# Side-chain swaps in a nanobody against a Glycocaulis single-stranded DNA-binding protein

Target, single-stranded DNA-binding protein from Glycocaulis: MNRFDITGNLGQNAVIREIGRADGSFTEVAFISIASNVYGGKDRQGQPIYNVSWYDVATFRKDLISFLKKNGKKGAMLQISGEMDSERVQADGKYLTVTRFRVGQTGFMQLLRPGSDDSADERQSSTEQRPAFASDTLDDDLPF

Starting nanobody, numbered sequentially rather than by an antibody scheme: EVQLVESGGGLVQAGGSLRLSCVASGIGANINFMAWYRQPPGNERDWVATIFYGKIEYADSVKGRFTVSRDNAKNTLYLQMNSLEPEDTATYYCWDFLRDIWGQGTLVTVSS

This is the structural model for those sequences.
């Protein structure tokens, strides 16, 4: 079984784009960047330590795109279930493995807590640092 | 602050080949979600190819003649154009559709 489950907060509003397809039609795709906090023990008493991981998730599913147009605001807490794909691509004469997270037909998204318009995230308890959308390169804003 | 710069355009005879490059630069730049479009003189932009991670799809008009490749280490997207026809004359653009950023374009002229 290939499945991921992530609960976390959006670092920015969901991005919806139209892209061309081989039959000359256009389809929508939605992207989100979601931060997941994983408990990592306690420091010198008694503050819990959380490790923050960021995941980029995509979906072509029209109902989820509509859901994200309505609910995919910065700071929104979502529960997401989907699949991981891994592809080998050739770059500069060598193979790289590219892993992506997507929500296909058997997955779901659920809103657990709404986001704010442009207000500060009401997310508490866990770490709150959410970088803007960026490549998977550098992330100077991550807590640790 | 991501920037895209196309290059490699020029004048070529029908049946010839050209290779276009699109270099992505700036903080957060990558080439995971890209497209090639072209704008023939006096016409609207036409879709050429879509790159979604490792999946590449082509417009029917270029399928079999054009090939997209990537060099992720250099953040560079390539468009290899073979068997060029006068109808391929256009300004070619790369588009980062996640960030909604377009390059300035590179002109390709195919003479017969």
């Amino acid at each position: 079984m290939n499945r991921f489950d992530i609960t976390g907060n959006l670092g920015q509003n969901a991005v919806i784009r139209e892209i061309g397809r081989a039959d000359g039609s256009f389809t929508e795709v939605a992207f989100i960047s979601i931060a997941s906090n994983v408990y990592g023990g306690k420091d010198r008493q008694g503050q819990p330590i959380y490790n923050v991981s960021w995941y980029d998730v995509a979906t072509f599913r029209k109902d989820l795109i509509s859901f994200l147009k309505k609910n995919g605001k910065k700071g929104a807490m979502l529960q997401i279930s989907g699949e991981m794909d891994s592809e080998r691509v050739q770059a500069d004469g060598k193979y790289l493995t590219v892993t992506r997270f997507r929500v296909g037909q058997t997955g779901f998204m659920q809103l657990l807590r709404p986001g704010s318009d442009d207000s500060a995230d009401e997310r508490q308890s866990s770490t709150e640092q959410r970088p803007a959308f960026a490549s998977d390169t550098l992330d100077d804003d991550l807590p640790f | 602050e991501v920037q895209l710069v196309e290059s490699g355009g020029g004048l070529v005879q029908a049946g010839g080949s050209l290779r276009l490059s699109c270099v992505a630069s700036g903080i957060g730049a990558n080439i995971n979600f890209m497209a090639w479009y072209r704008q023939p003189p006096g016409n609207e932009r036409d879709w050429v190819a879509t790159i979604f991670y490792g999946k590449i799809e082509y417009a029917d008009s270029v399928k079999g003649r054009f090939t997209v490749s990537r060099d992720n280490a250099k953040n560079t997207l390539y468009l290899q154009m073979n068997s060029l026809e006068p109808e391929d004359t256009a300004t070619y653009y790369c588009w980062d559709f996640l960030r909604d950023i377009w390059g300035q374009g590179t002109l390709v002229t195919v003479s017969s």

All structures and binding effects here were computed, not measured.

## Trial 1

What aspartate in place of Lys55 and valine in place of Ile56 produced was much tighter predicted binding, and the pair entered the baseline. In CDR2, Lys55 had grazed the target's Arg100, whereas Asp55 grazed its Arg102; position 56 made no lasting contact either way. Removing a positive charge near these arginines may have helped, but the pose also shifted, and neither swap was tested alone.

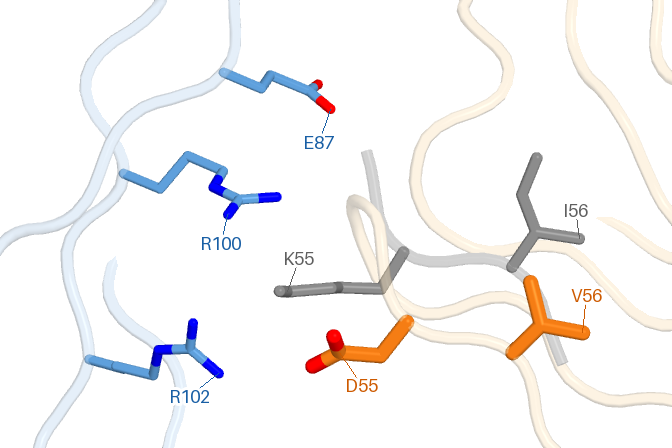
Aspartate in place of Lys55 and valine in place of Ile56 near target Glu87, Arg100 and Arg102, with old side chains gray, new ones orange and target residues blue. In every panel, a dashed line is a polar contact in that particular model; the text follows the consensus of the predictions, so the two can differ.

## Trial 2

Asparagine in place of Gly28 and tyrosine in place of Asn32 compromised predicted affinity. In CDR1, position 28 lost a faint contact with the target's Asp140, while position 32 went from brushing Glu87 to resting against Val98 and Arg100. The added packing came with a shifted pose, which may have offset it.

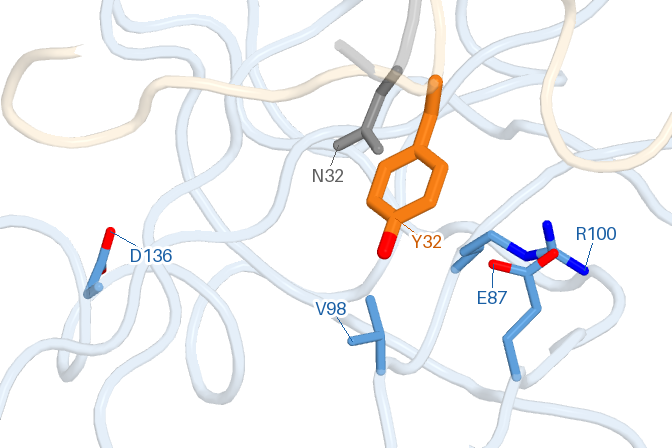
Tyrosine in place of Asn32, with target Glu87, Val98 and Arg100.

## Trial 3

Relative to the baseline, a variant with isoleucine in place of Gly54, glutamine in place of Leu98 and glycine in place of Arg99 was expected to bind far worse. No reliable pose emerged. Gly54 had lain near the target's Glu87, where bulk may fit poorly. In CDR3, Leu98 had packed against the target's Phe31 and Phe133, and Arg99 had hydrogen-bonded to the Phe133 backbone.

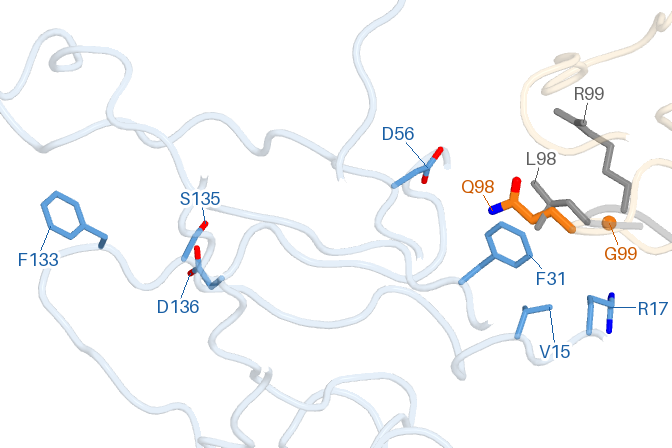
Glutamine in place of Leu98 and glycine in place of Arg99, with target Arg17, Phe31 and Phe133.

## Trial 4

With tyrosine in place of Phe97, predicted binding moved upward, and the swap joined the baseline. Tyr97 kept the backbone hydrogen bond to the target's Arg17 and the packing against Ile19 and Phe31, and now leaned on Arg17 too. A ring with a polar tip plausibly suited this partly greasy, partly charged patch. Elsewhere, the binder's Asp55 gained a salt bridge to the target's Arg100.

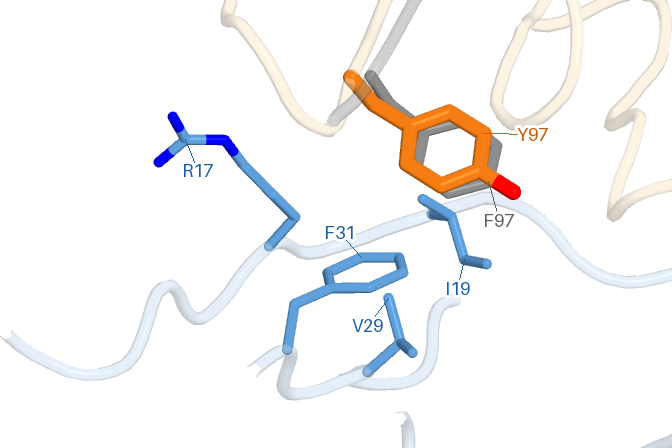
Tyrosine in place of Phe97, with target Arg17, Ile19, Val29 and Phe31.

## Trial 5

Tryptophan in place of Tyr97 pushed predicted binding sharply downward. The larger ring kept the target's Arg17 and Ile19 but traded Phe31 for Val29. The binder's Phe52, Glu57 and Asp100 also lost packing, suggesting that the extra bulk unsettled the wider interface.

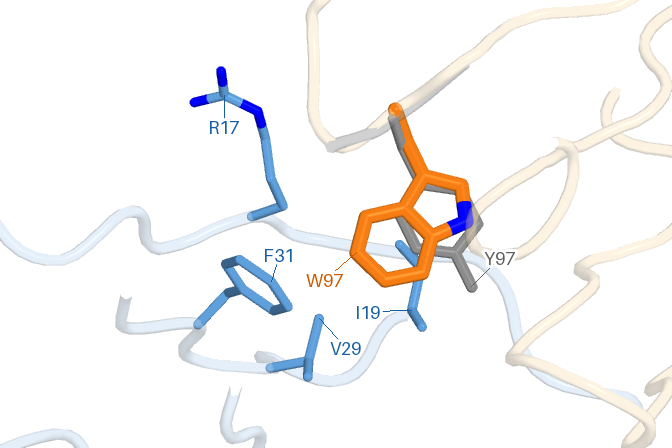
Tryptophan in place of Tyr97, with target Arg17, Ile19, Val29 and Phe31.

## Trial 6

Isoleucine in place of Phe33, leucine in place of Phe52 and proline in place of Tyr53 produced much weaker predicted binding. The complex could not be modelled with confidence. Three rings vanished together: Phe33 had touched the target's Phe31, Phe52 its Phe31, Ala58 and Phe60, and Tyr53 its Arg100. Proline may also have strained CDR2.

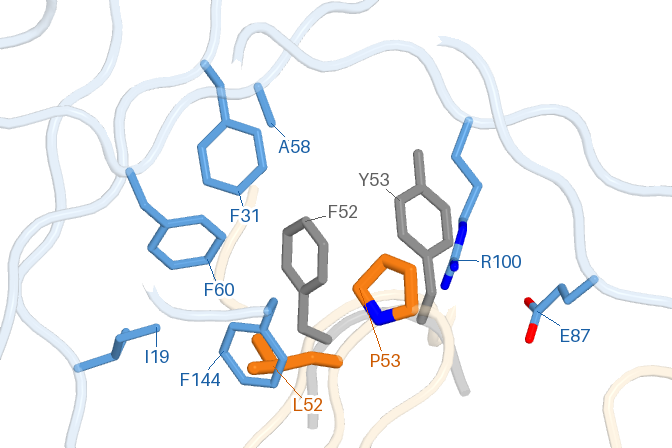
Leucine in place of Phe52 and proline in place of Tyr53, laid onto the earlier design's pose near target Phe31, Phe60 and Arg100.

## Trial 7

Leucine in place of Tyr53, aspartate in place of Tyr97 and leucine in place of Arg99 severely compromised predicted affinity. The variant found no dependable pose. Arg99 had only skimmed the target's Arg17, so the likelier costs were the rings against its Arg100 and Ile19, especially as aspartate covers hydrophobic surface poorly.

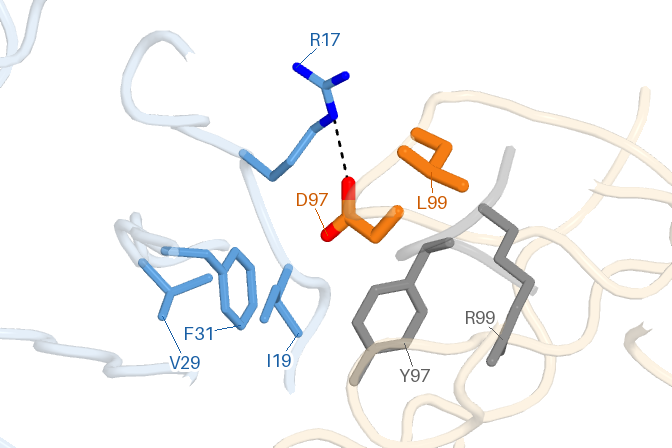
Aspartate in place of Tyr97 and leucine in place of Arg99, with target Arg17, Ile19 and Phe31.

## Trial 8

Compared with the baseline, asparagine in place of Thr50 with leucine in place of Phe52 was predicted to bind far worse. Asn50 preserved threonine's contact with the target's Ile19 and its hydrogen bond to the Gly20 backbone. Leu52, however, reached only Phe60, giving up Phe31 and Ala58. That pointed toward the missing ring, without proving it responsible.

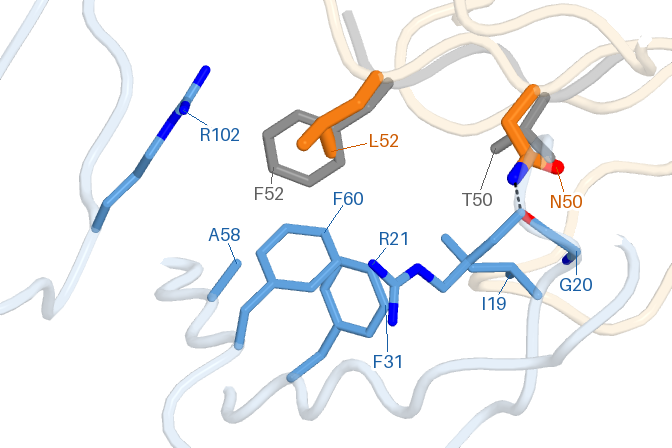
Asparagine in place of Thr50 and leucine in place of Phe52, with target Ile19, Gly20, Phe31 and Phe60.

## Trial 9

For tryptophan in place of Tyr53 and phenylalanine in place of Tyr97, the predicted direction of binding was downward. Trp53 kept the target's Arg100 and added Ala58 and Arg102, while Phe97 retained tyrosine's partners. These contacts did not explain the decline, although reversing the swap from trial 4 may have contributed.

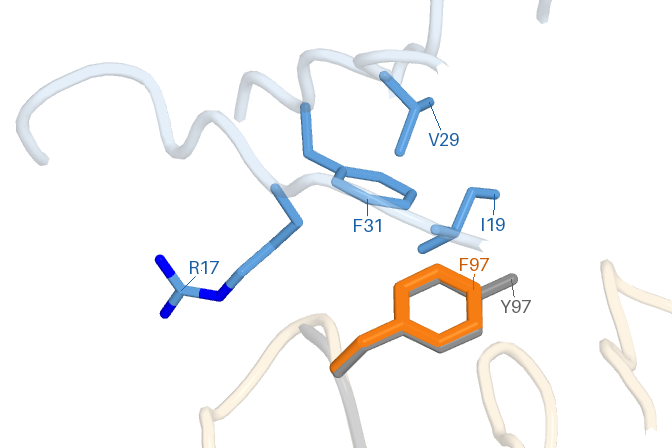
Phenylalanine in place of Tyr97, with target Arg17, Ile19 and Phe31.

## Trial 10

Arginine in place of Glu57, phenylalanine in place of Tyr97 and isoleucine in place of Leu98 drove predicted binding steeply downward. No trustworthy pose remained. Glu57 had formed a salt bridge with the target's Arg21 and a hydrogen bond to its Ala22 backbone, so arginine probably introduced repulsion. The CDR3 swaps may also have disturbed packing around the target's Phe31.

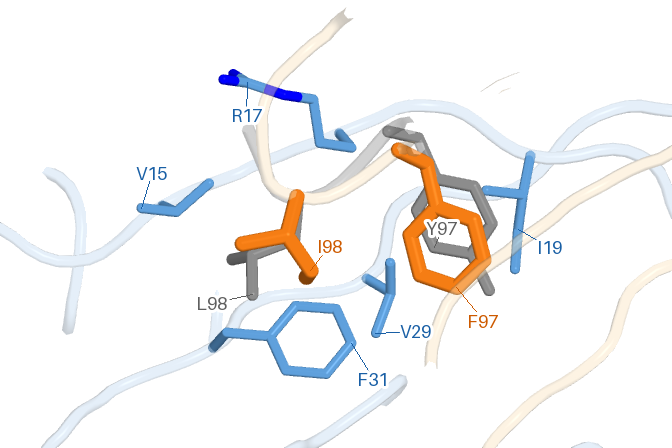
Phenylalanine in place of Tyr97 and isoleucine in place of Leu98, with target Val15, Arg17 and Phe31.

## Trial 11

What tyrosine in place of both Gly54 and Glu57 produced was weaker predicted binding. Tyr54 packed against the target's Glu87 but lost glycine's backbone hydrogen bond to it. Tyr57 hydrogen-bonded to Arg21, yet gave up the salt bridge and Ala22. The binder's framework also lost touch with the target's Val89 and Ala91, perhaps displaced by the added bulk.

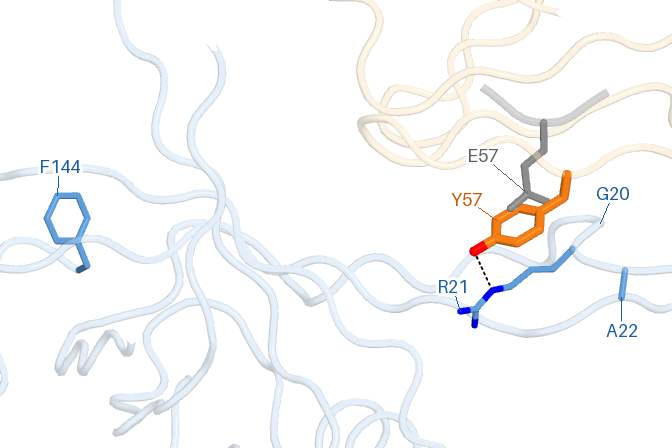
Tyrosine in place of Glu57, with target Arg21 and Ala22.

## Trial 12

Phenylalanine in place of Tyr53, glycine in place of Glu57 and glutamate in place of Leu98 reduced predicted affinity. Phe53 still met the target's Arg100, but Gly57 let go of Arg21 and Ala22, a likely cost. Glu98 kept Arg17 and Phe31 while losing the target's Val15.

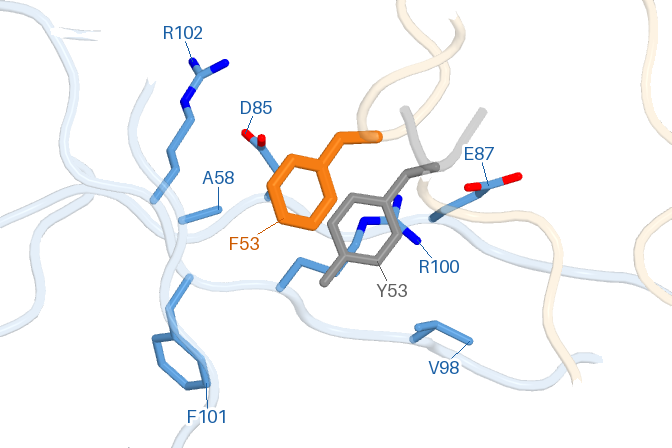
Phenylalanine in place of Tyr53, with target Ala58, Arg100 and Arg102.

## Trial 13

Against the baseline, isoleucine in place of Phe52 with phenylalanine in place of Tyr53 was expected to bind much worse. The pose shifted: Ile52 left the target's Phe31 and Ala58 for Ile19 and Arg21, and Phe53 moved onto Ala58, Phe60 and Arg102. The binder's Gly54 hydrogen bond and Asp55 salt bridge disappeared, and its Arg70 approached the target's Arg100, probably unfavorably.

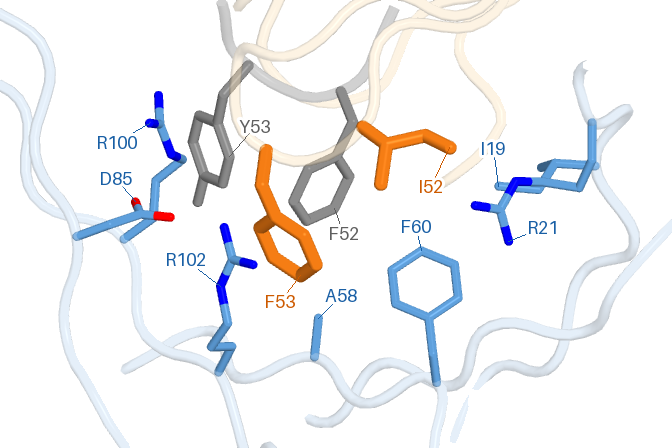
Isoleucine in place of Phe52 and phenylalanine in place of Tyr53, with target Ile19, Phe60 and Arg100.

## Trial 14

With leucine in place of Glu57 and glutamate in place of Asp100, predicted binding fell steeply. The variant could not be placed reliably. Leucine's side chain could supply neither polar bond that Glu57 had made to the target's Arg21 and Ala22. Lengthening the binder's Asp100, which had rested against the target's Arg17, may also have mattered.

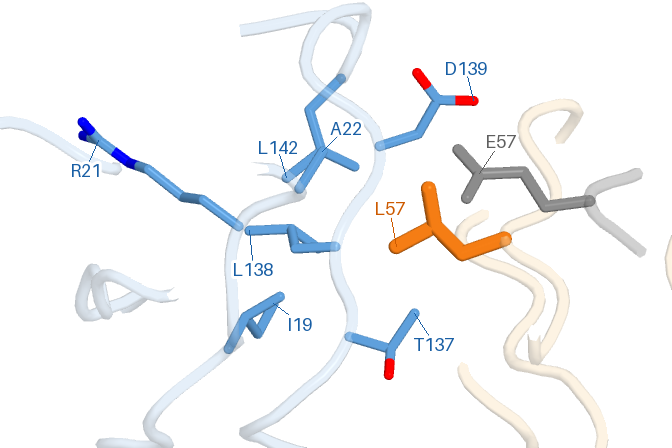
Leucine in place of Glu57, with target Ile19, Arg21 and Ala22.

## Trial 15

Glutamine in place of Glu57, isoleucine in place of Ala59 and lysine in place of Leu98 pushed predicted binding upward, and all three entered the baseline. Gln57 gave up the salt bridge to the target's Arg21 but kept its packing and the Ala22 hydrogen bond. It also contacted Phe144 and bonded to the Pro143 backbone, plausibly because an amide can donate hydrogen bonds.

Lys98 lost the target's Val15, kept Arg17 and Phe31, and gained a salt bridge to Asp56. Position 59 still had no steady partner. No swap could be credited alone.

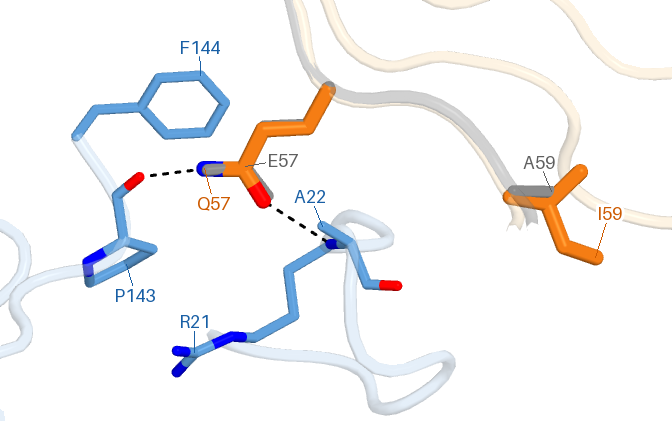
Glutamine in place of Glu57 and isoleucine in place of Ala59, with target Arg21, Ala22, Pro143 and Phe144.

## Trial 16

Leucine in place of Phe52, phenylalanine in place of Tyr53 and lysine in place of Arg99 produced far weaker predicted binding. Leu52 kept the target's Phe60 and Phe144 but lost Ala58 and Arg102, again suggesting a need for the ring. Phe53 added Glu87 and Val98 to its Arg100 contact, while Lys99, like arginine, only skimmed Arg17.

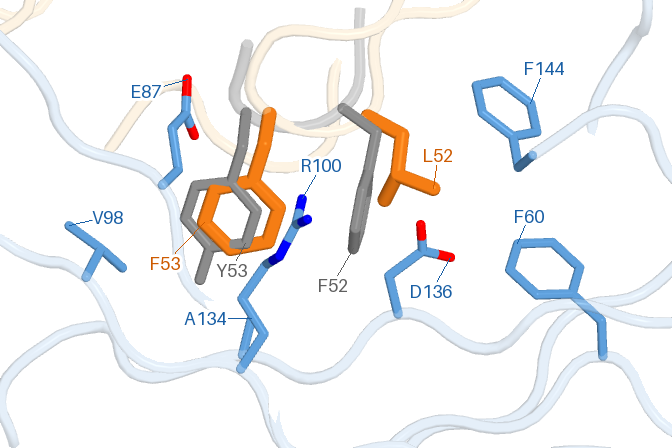
Leucine in place of Phe52 and phenylalanine in place of Tyr53, with target Phe60, Arg100 and Phe144.

## What the predictions favored

The best design came from trial 15 and was predicted to bind far better than the start. It carried Asp55, Val56, Gln57, Ile59, Tyr97 and Lys98.

Final sequence: EVQLVESGGGLVQAGGSLRLSCVASGIGANINFMAWYRQPPGNERDWVATIFYGDVQYIDSVKGRFTVSRDNAKNTLYLQMNSLEPEDTATYYCWDYKRDIWGQGTLVTVSS

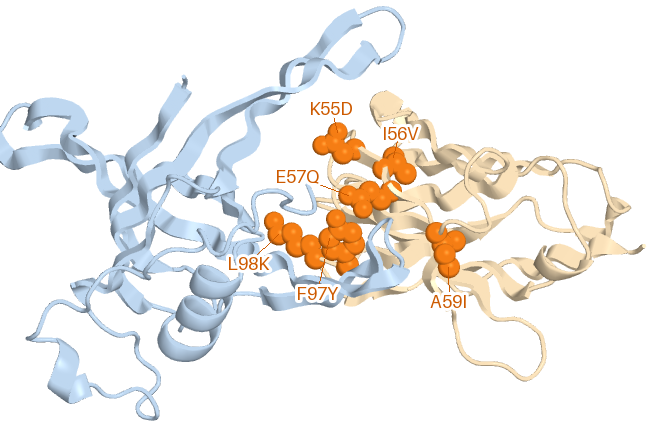
The final complex, with the target pale blue, the binder pale orange and side chains that differ from the start as orange spheres.

The predictions favored an aromatic core, with the binder's Phe33 against the target's Phe31, Phe52 against Ala58 and Phe60, Tyr53 against Arg100, and Tyr97 across Arg17, Ile19 and Phe31. At position 97, tyrosine beat both phenylalanine and tryptophan. The binder's Trp47 and Thr50 held the target's stretch from Ile19 to Arg21.

Around this core, the favored design matched charges, pairing its Asp55 with the target's Arg100 and its Lys98 with Asp56. It kept glycine at 54, and position 57 appeared to need glutamine or glutamate to bond with the target's Ala22 backbone.

The choices to avoid were tryptophan at 97 and, judging only from combined swaps, aliphatic residues at 52, bulk at 54, and arginine, tyrosine, glycine or leucine at 57.